The target is the ribonuclease VapC from Verrucomicrobiales: MSFKILPDTSAWISFFRDATDETGLKLRKLIELEADIYLCGPIVTEVLQGIRHDKDYKKILKLFELPDYFVMDCEVYEYAAEIYRGCRAKGFTIRSTMDCLIAATAITQDAHLLHQDRDYESIARVFPLKIW

The starting binder is a nanobody of 124 residues: QVQLQESGGGLVQPGGSLRLSCAASGRPYKYSQYGWFRQAPGKGREFVASIGNNNGKTDYTDSVKGRFTISRDNAKNTMYLQMNNLKPEDTATYYCARGWYRKDSRGEDSYDHWGQGTQVTVSS

This is the structural model for those sequences.
């Protein structure tokens, strides 16, 4: 059984910059091995909004046609709110609503999240978020 | 608004069987888990079993493994606890609970909806 992989925004940014950090190298390896990589709306928006040059934007937009997308239903939004509230009740403040949405998506789709954001480690202490 | 109603409790002799039901009303949740807890007189409430709504993953406290089986019927929005080979130490008020998926399915604070309880008494 292959694992579903959801690279978060920072992993894509590192990959596109050819960064040598661990997360960017992991994503490069996953792409080379043709791993089962998925996208979701928040990640696509965050990556695309940060691209300054139209040529790069169009190239990345075309690349983002290749992976399958996780689609969020209404209950994923409610679960994302619970992730924030549940983490807060345990003393963890998650600073980004997008992090909660992305974590909820990964959990509900049984995917592994590839990231470099400490908020996801806090979420994983309270919720069944799998980290790649 | 979600309400949970347990049924199926009663008096049974050691070695006997009971099947508890937990009927849920209100909007069903896809990304939820159900649990059974029990509380004997003078003791705290303890985890018995849990089942995830989406993937059906189950968990049991050690003292009931092999004797109790948790299951669910999504069409009826109902969860069940089949209890076989009952022992006097299983005597307790049994509560069903529902909450969103959590890493800790055994903790009471992982559940936000509770039934009122059903009594199970195992006695000769």
């Amino acid at each position: 059984m292959s694992f579903k992989i959801l690279p978060d925004t920072s992993a894509w940014i590192s990959f596109f910059r050819d960064a040598t950090d661990e997360t960017g190298l992991k994503l490069r390896k996953l792409i080379e091995l043709e791993a089962d990589i998925y996208l979701c709306g928040p990640i696509v928006t965050e990556v695309l909004q940060g691209i300054r040059h139209d040529k790069d934007y169009k190239k990345i937009l075309k690349l983002f046609e290749l992976p399958d997308y996780f689609v969020m239903d209404c209950e994923v939004y409610e679960y994302a709110a619970e992730i924030y509230r549940g983490c807060r009740a345990k003393g963890f403040t998650i600073r980004s609503t997008m992090d909660c949405l992305i974590a909820a998506t990964a959990i509900t789709q049984d995917a592994h999240l590839l990231h470099q954001d400490r908020d996801y480690e806090s979420i994983a202490r309270v919720f069944p978020l799998k980290i790649w | 608004q979600v309400q949970l109603q347990e049924s199926g409790g009663g008096l049974v002799q050691p070695g006997g069987s009971l099947r508890l039901s937990c009927a849920a009303s209100g909007r069903p949740y896809k990304y939820s888990q159900y649990g059974w807890f029990r509380q004997a007189p003078g003791k705290g409430r303890e985890f018995v079993a849990s089942i995830g709504n989406n993937n059906g993953k189950t968990d049991y406290t050690d003292s009931v493994k092999g004797r109790f089986t948790i299951s669910r019927d999504n069409a009826k929005n109902t969860m069940y606890l089949q209890m076989n080979n009952l022992k006097p130490e299983d005597t307790a008020t049994y509560y069903c609970a529902r909450g969103w998926y959590r890493k800790d399915s055994r903790g009471e604070d992982s559940y936000d909806h509770w039934g009122q309880g059903t009594q199970v008494t195992v006695s000769s």

The site is a mostly helical surface of VapC. It offers the acids Asp73, Glu75, Glu78 and Glu82, the aromatic rings of Tyr79 and Phe127, and the basic Lys90. The nanobody meets it with two loops, CDR1 around target Glu75 and CDR3 across target Tyr79, Glu82 and Phe127. Numbering is sequential along each chain and follows no antibody scheme.

Plausible as they may be, all structures and binding effects here are computed, not measured. Each candidate is made from the best design so far and compared with it.

## Candidate 1: positions 31 and 102

The way I read the prediction, Tyr31Arg/Arg102Gly is a large loss for binding. In CDR1, Tyr31 hydrogen-bonds to target Asp73 and rests against Glu75, Val76 and Thr108. In CDR3, Arg102 forms a salt bridge with target Glu82 and leans on Phe127. The variant has no reliable bound model, so its contacts are unknown. Arginine might suit the acids nearby, but it lacks tyrosine's ring, and glycine has no side chain to offer.

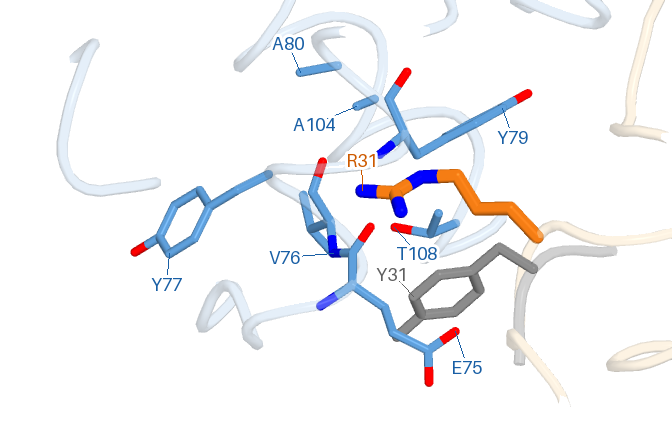
Tyr31Arg is overlaid on the earlier pose, with the old side chain gray, the new one orange and target residues, including Glu75, Val76 and Thr108, blue. Here and below, any dashes link polar atoms that lie close in one sampled model; the text follows the consensus of the predictions, so the two can differ.

## Candidate 2: positions 29 and 100

Swap in Tyr29Asp/Trp100Phe and the nanobody is predicted to end up a much weaker binder. Tyr29 of CDR1 only grazes target Glu75 and Glu78, while Trp100 of CDR3 lies across target Glu78, Tyr79 and Glu82. No dependable pose emerges. Aspartate may be repelled by the acids, and the smaller ring may cover too little of the helix.

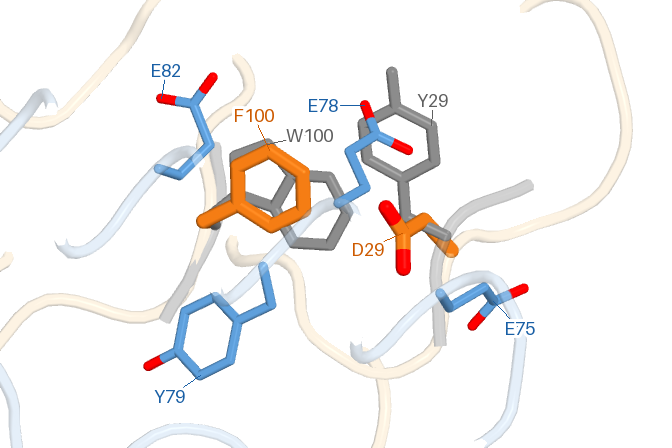
Trp100Phe and Tyr29Asp are shown with target Glu75, Glu78, Tyr79 and Glu82.

## Candidate 3: positions 31 and 109

Predicted affinity for the Tyr31Phe/Asp109Phe variant falls sharply. The first edit removes the hydroxyl available to target Asp73, and the second removes the CDR3 charge that pairs with target Lys90. Either could matter, and the variant's placement is too uncertain to say more.

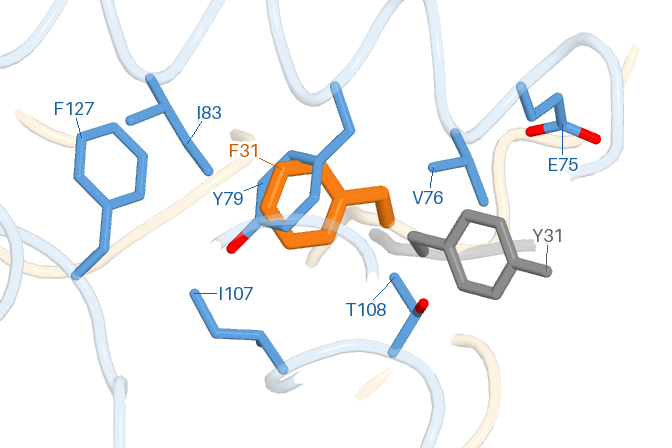
Tyr31Phe is overlaid on the earlier pose near target Glu75, Val76, Tyr79 and Thr108.

## Candidate 4: positions 31 and 102

Following Tyr31Ser/Arg102Pro, modelled binding is greatly reduced, with no convincing complex. Serine keeps a hydroxyl but is probably too short to fill tyrosine's place by target Val76 and Thr108. Proline cannot pair with target Glu82, and it restricts the CDR3 backbone.

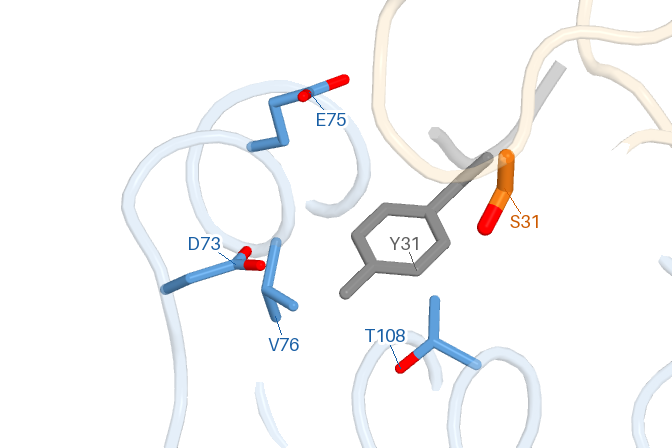
Tyr31Ser is superimposed on the earlier pose beside target Asp73, Glu75, Val76 and Thr108.

## Candidate 5: positions 102 and 109

As I see it, Arg102Pro/Asp109Glu is a large predicted loss. The bound arrangement is again unresolved. Glutamate preserves the charge facing target Lys90, so I suspect the proline, which removes the side chain that reaches target Glu82 and Phe127. That is an inference, since the edits arrive together.

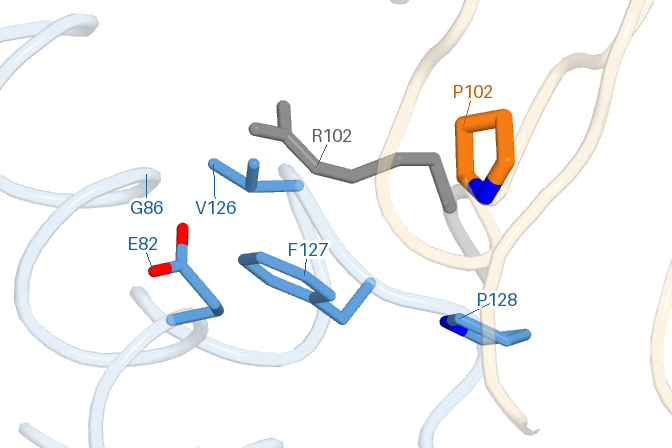
Arg102Pro is shown with target Glu82, Gly86, Val126, Phe127 and Pro128.

## Candidate 6: positions 27 and 28

Put in Arg27His/Pro28Glu and the expected result is a far weaker binder. Arg27 of CDR1 makes a salt bridge to target Glu78, and Pro28 just brushes target Glu75. Without a trustworthy new pose, we can only reason from chemistry: histidine is shorter than arginine and mostly neutral, while glutamate brings negative charge to an acidic patch.

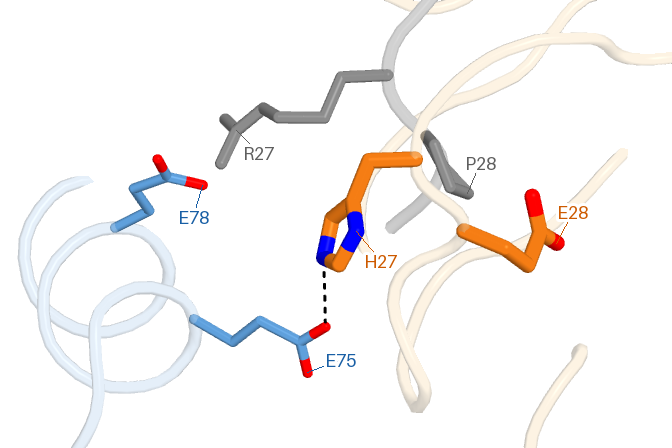
Arg27His and Pro28Glu appear beside target Glu75 and Glu78.

## Candidate 7: positions 27 and 31

Computed affinity for Arg27Ile/Tyr31His drops steeply, and the nanobody cannot be placed with confidence. Isoleucine has no charge to offer target Glu78. Histidine keeps a polar ring, though a smaller one, where tyrosine meets target Asp73 and Thr108. This pair alone cannot tell us how the cost is divided.

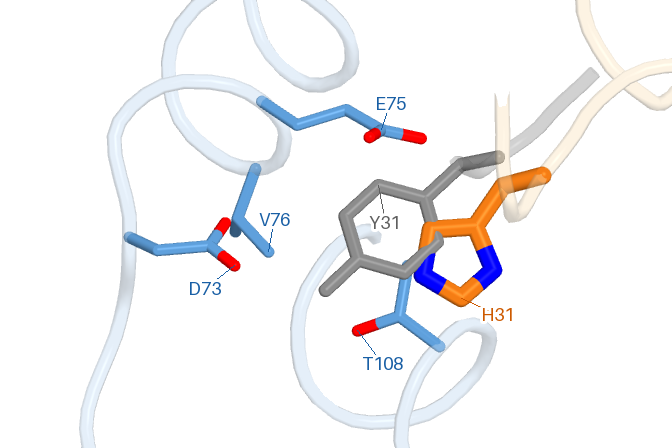
Tyr31His is shown with target Asp73, Glu75, Val76 and Thr108.

## Candidate 8: positions 27 and 109

After Arg27Met/Asp109Glu, predicted binding is reduced. Met27 gives up the salt bridge to target Glu78 and finds no lasting contact, whereas Glu109 keeps the bridge to target Lys90. The missing arginine is therefore the likelier cause. The surviving bridge also strengthens our suspicion of the proline in candidate 5.

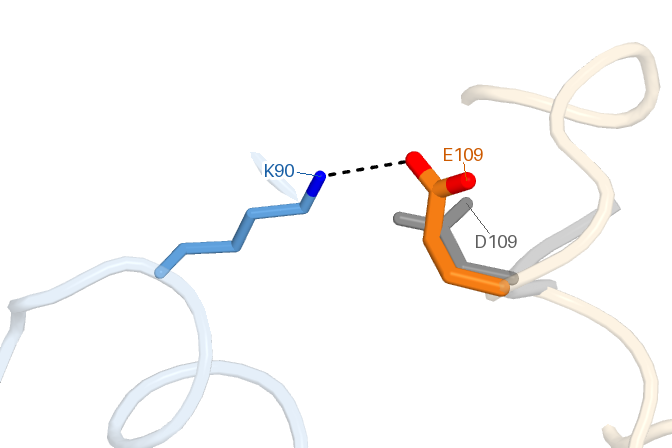
Asp109Glu is shown with target Lys90.

## Candidate 9: positions 27 and 100

I read Arg27His/Trp100Met as a heavy loss for modelled binding. No reliable pose is available to inspect. Besides giving up the charge opposite target Glu78, the variant trades a broad, rigid ring for a flexible chain, which probably covers target Tyr79 and its neighbours less well.

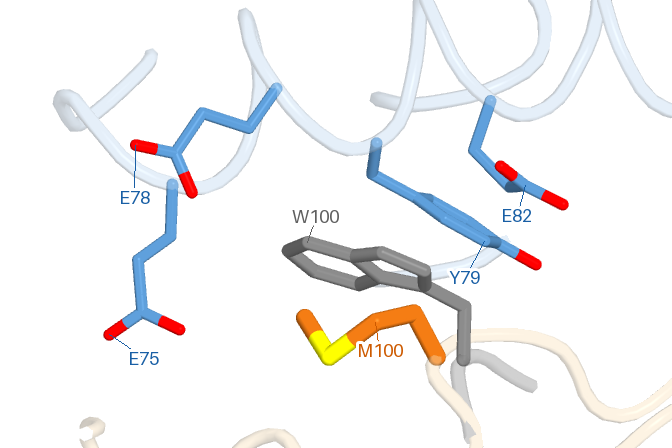
Trp100Met is overlaid on the earlier pose with target Glu75, Glu78, Tyr79 and Glu82.

## Candidate 10: positions 27 and 31

Swap in Arg27Gln/Tyr31Glu and the binder is predicted to be much weaker, with no well-defined pose. Glutamine cannot form a salt bridge with target Glu78, and glutamate replaces a ring with a charge that target Asp73 and Glu75 would be expected to repel. The starting nanobody remains the best design so far.

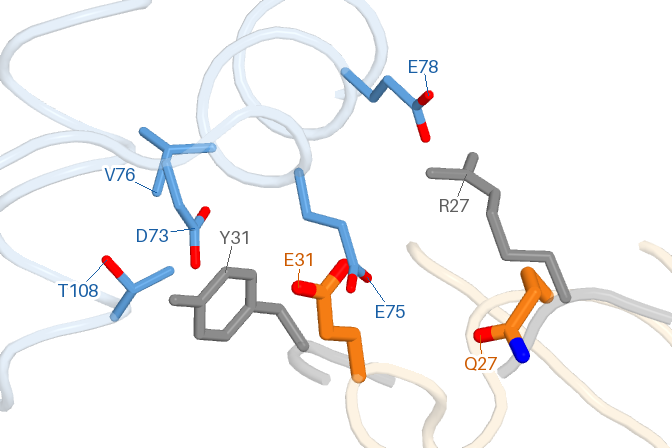
Tyr31Glu and Arg27Gln are superimposed on the earlier pose near target Asp73, Glu75, Glu78 and Thr108.

## Candidate 11: positions 30 and 101

Predicted affinity for the Lys30Leu/Tyr101Leu variant goes up. In CDR1, Leu30 loses lysine's salt bridge to target Asp73 and its packing against Glu75, but keeps the backbone hydrogen bond to Glu75. In CDR3, Leu101 retains both the backbone hydrogen bond and the packing with target Tyr79.

These contacts do not explain the gain. They do show how a bond made by the backbone can survive a very different side chain, and that a salt bridge can be dispensable. Both edits are carried forward.

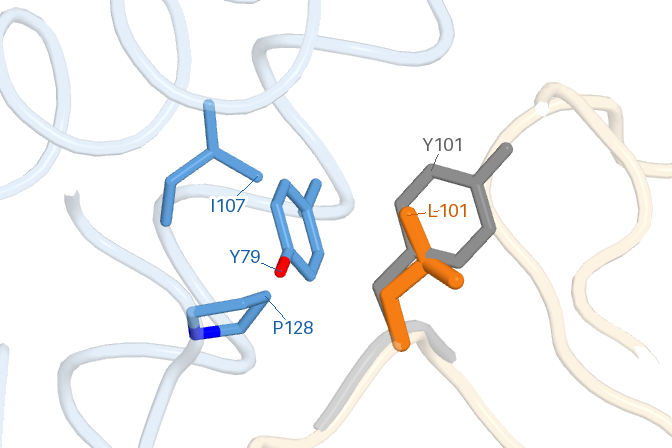
Tyr101Leu is shown with target Tyr79, Ile107 and Pro128.

## Candidate 12: positions 29 and 101

Following Tyr29Asn/Leu101Thr, computed binding is greatly reduced. In the best design so far, Tyr29 lies against target Glu75 and hydrogen-bonds to Glu78; Asn29 keeps only the packing. Thr101 holds the backbone bond to target Tyr79, but packs against target Pro128 instead of that ring.

The effects spread: binder Arg27 loses its bridge to target Glu78, while binder Tyr31 loses its backbone bond to target Glu75 and binder Trp100 its packing there. Perhaps the smaller polar side chains change how both loops are seated.

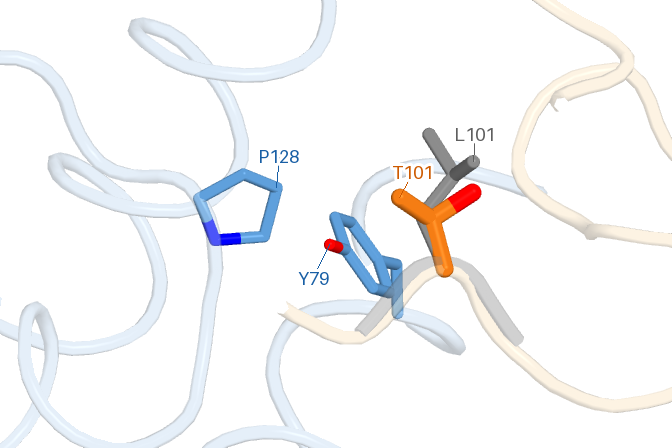
Leu101Thr appears with target Tyr79 and Pro128.

## Candidate 13: positions 29 and 103

To my eye, Tyr29Leu/Lys103Glu is about a non-event for predicted binding. Leu29 still touches target Glu75 without bonding to Glu78, so losing that bond is unlikely to explain candidate 12 alone. In CDR3, Glu103 loses lysine's hydrogen bond to the backbone of target Ala124. It keeps the backbone-to-backbone bond with target Val126 and the contact with Phe127, and adds packing on Val126. That reliance on the backbone may be why a charge reversal is tolerated. Neither edit is kept.

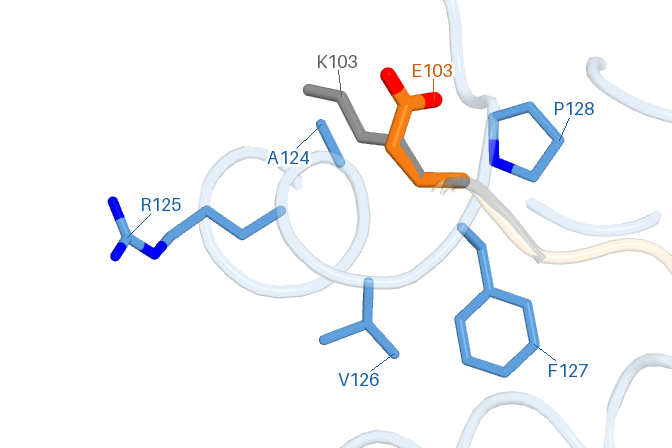
Lys103Glu is shown along target Ala124 to Pro128.

## Candidate 14: positions 102 and 110

Bring in Arg102Tyr/Ser110Asp and the nanobody is predicted to end up a stronger binder. Tyr102 replaces the salt bridge to target Glu82 with a hydrogen bond. It keeps the contact with target Phe127 and also packs against Glu82, Gly86, Lys90 and Val126, so the ring seems to fit between helix and loop.

Also in CDR3, Ser110 has no persistent contact, but Asp110 takes over the salt bridge to target Lys90 from binder Asp109. Binder Leu101 and Lys103 now reach target Pro128. The broader packing is an attractive explanation, although neither edit is tested alone. Both are carried forward.

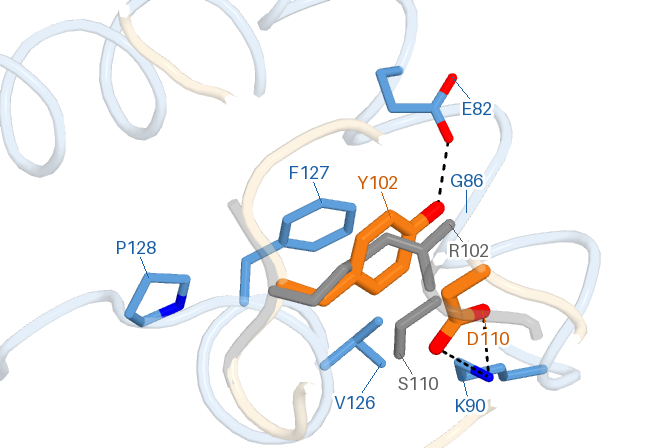
Arg102Tyr and Ser110Asp are shown with target Glu82, Gly86, Lys90, Val126 and Phe127.

## Candidate 15: positions 31 and 102

Expected affinity for Tyr31Phe/Tyr102Phe plunges, and no credible pose remains. In the best design so far, Tyr31 packs against target Glu75 and Thr108 and bonds to Glu75 through its backbone, while Tyr102 hydrogen-bonds to target Glu82. The edits remove only the hydroxyls, which suggests that at least one of these rings needs its polar group.

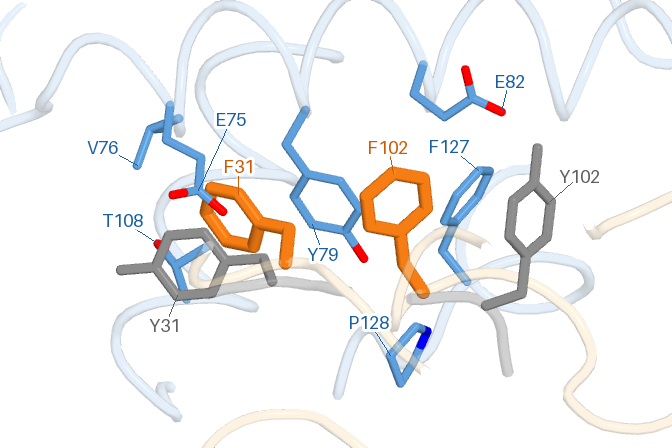
Tyr102Phe and Tyr31Phe are overlaid on the earlier pose near target Glu75, Glu82, Thr108 and Phe127.

## Candidate 16: positions 28 and 52

Following Pro28Thr/Gly52Leu, modelled binding is enhanced. Neither position 28 in CDR1 nor position 52 in CDR2 consistently touches the target, before or after, and binder Lys103 loses its packing with target Pro128. The contacts leave the gain unexplained, though an effect on loop shape is possible. Both edits are carried forward.

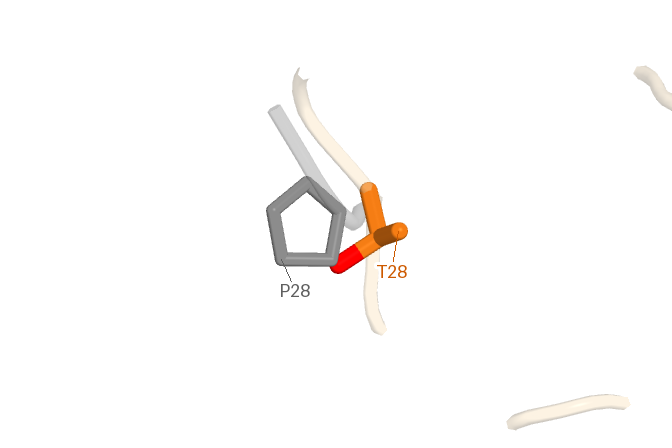
Pro28Thr is shown with no target residue near enough to draw.

## Candidate 17: positions 31 and 103

As I read it, Tyr31His/Lys103Arg makes little difference to predicted binding. Like the tyrosine it replaces, His31 uses its backbone to bond to target Glu75, packs against target Thr108 and bonds to that residue's backbone. It exchanges packing on target Glu75 for a further hydrogen bond. Arg103 reproduces lysine's contacts with target Ala124, Val126 and Phe127, while binder Leu101 stops packing against target Tyr79.

Histidine thus seems acceptable here, which points toward Arg27Ile as the problem in candidate 7, although the surrounding sequence differs. Neither edit is kept.

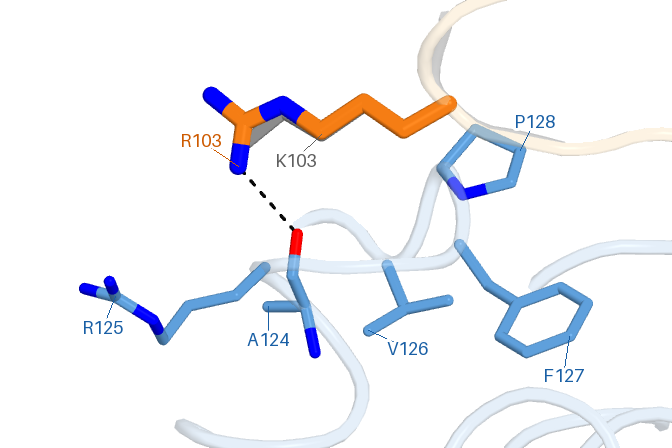
Lys103Arg is shown along target Ala124 to Pro128.

## The resulting design

The overall best is candidate 16, which carries Pro28Thr/Lys30Leu/Gly52Leu/Tyr101Leu/Arg102Tyr/Ser110Asp. Its interface is modelled with confidence, and it is predicted to bind far better than the start.

Its sequence is: QVQLQESGGGLVQPGGSLRLSCAASGRTYLYSQYGWFRQAPGKGREFVASILNNNGKTDYTDSVKGRFTISRDNAKNTMYLQMNNLKPEDTATYYCARGWLYKDSRGEDDYDHWGQGTQVTVSS

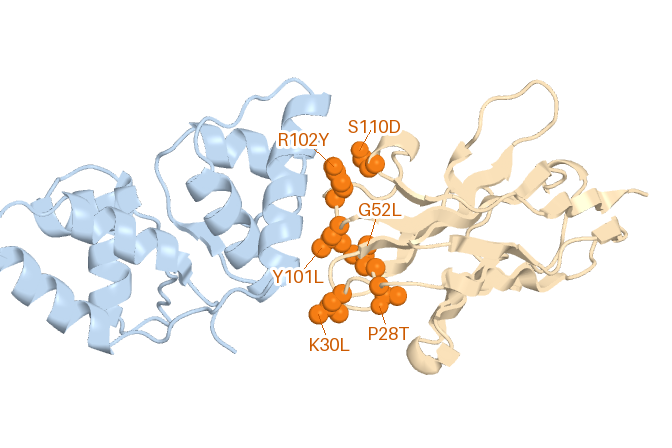
The whole complex shows the target in pale blue and the binder in pale orange, with side chains that differ from the start as orange spheres.

## What this target wants

Because every edit comes in a pair, preferences at single positions are inferences. In the binder's CDR1, the predictions favor arginine at 27 opposite target Glu78, and a ring that can hydrogen-bond at 31, tyrosine or histidine, beside target Glu75 and Thr108. Position 29 accepts tyrosine or leucine, and position 30 can do without a charge.

In CDR3, they favor tryptophan at 100 across the target helix, leucine at 101 against target Tyr79 and Pro128, and tyrosine at 102 between target Glu82 and Phe127. An acid should reach target Lys90, as Asp110 does. Position 103 pairs its backbone with target Val126 and tolerates long side chains of either charge. Binder Thr28 and Leu52 are favored together, despite making no lasting contact.

The predictions argue against removing the charge at 27, putting acids at 28, 29 or 31, shrinking Trp100, or placing small polar residues at both 29 and 101. They also disfavor glycine or proline at 102, and stripping the hydroxyls from Tyr31 and Tyr102 together.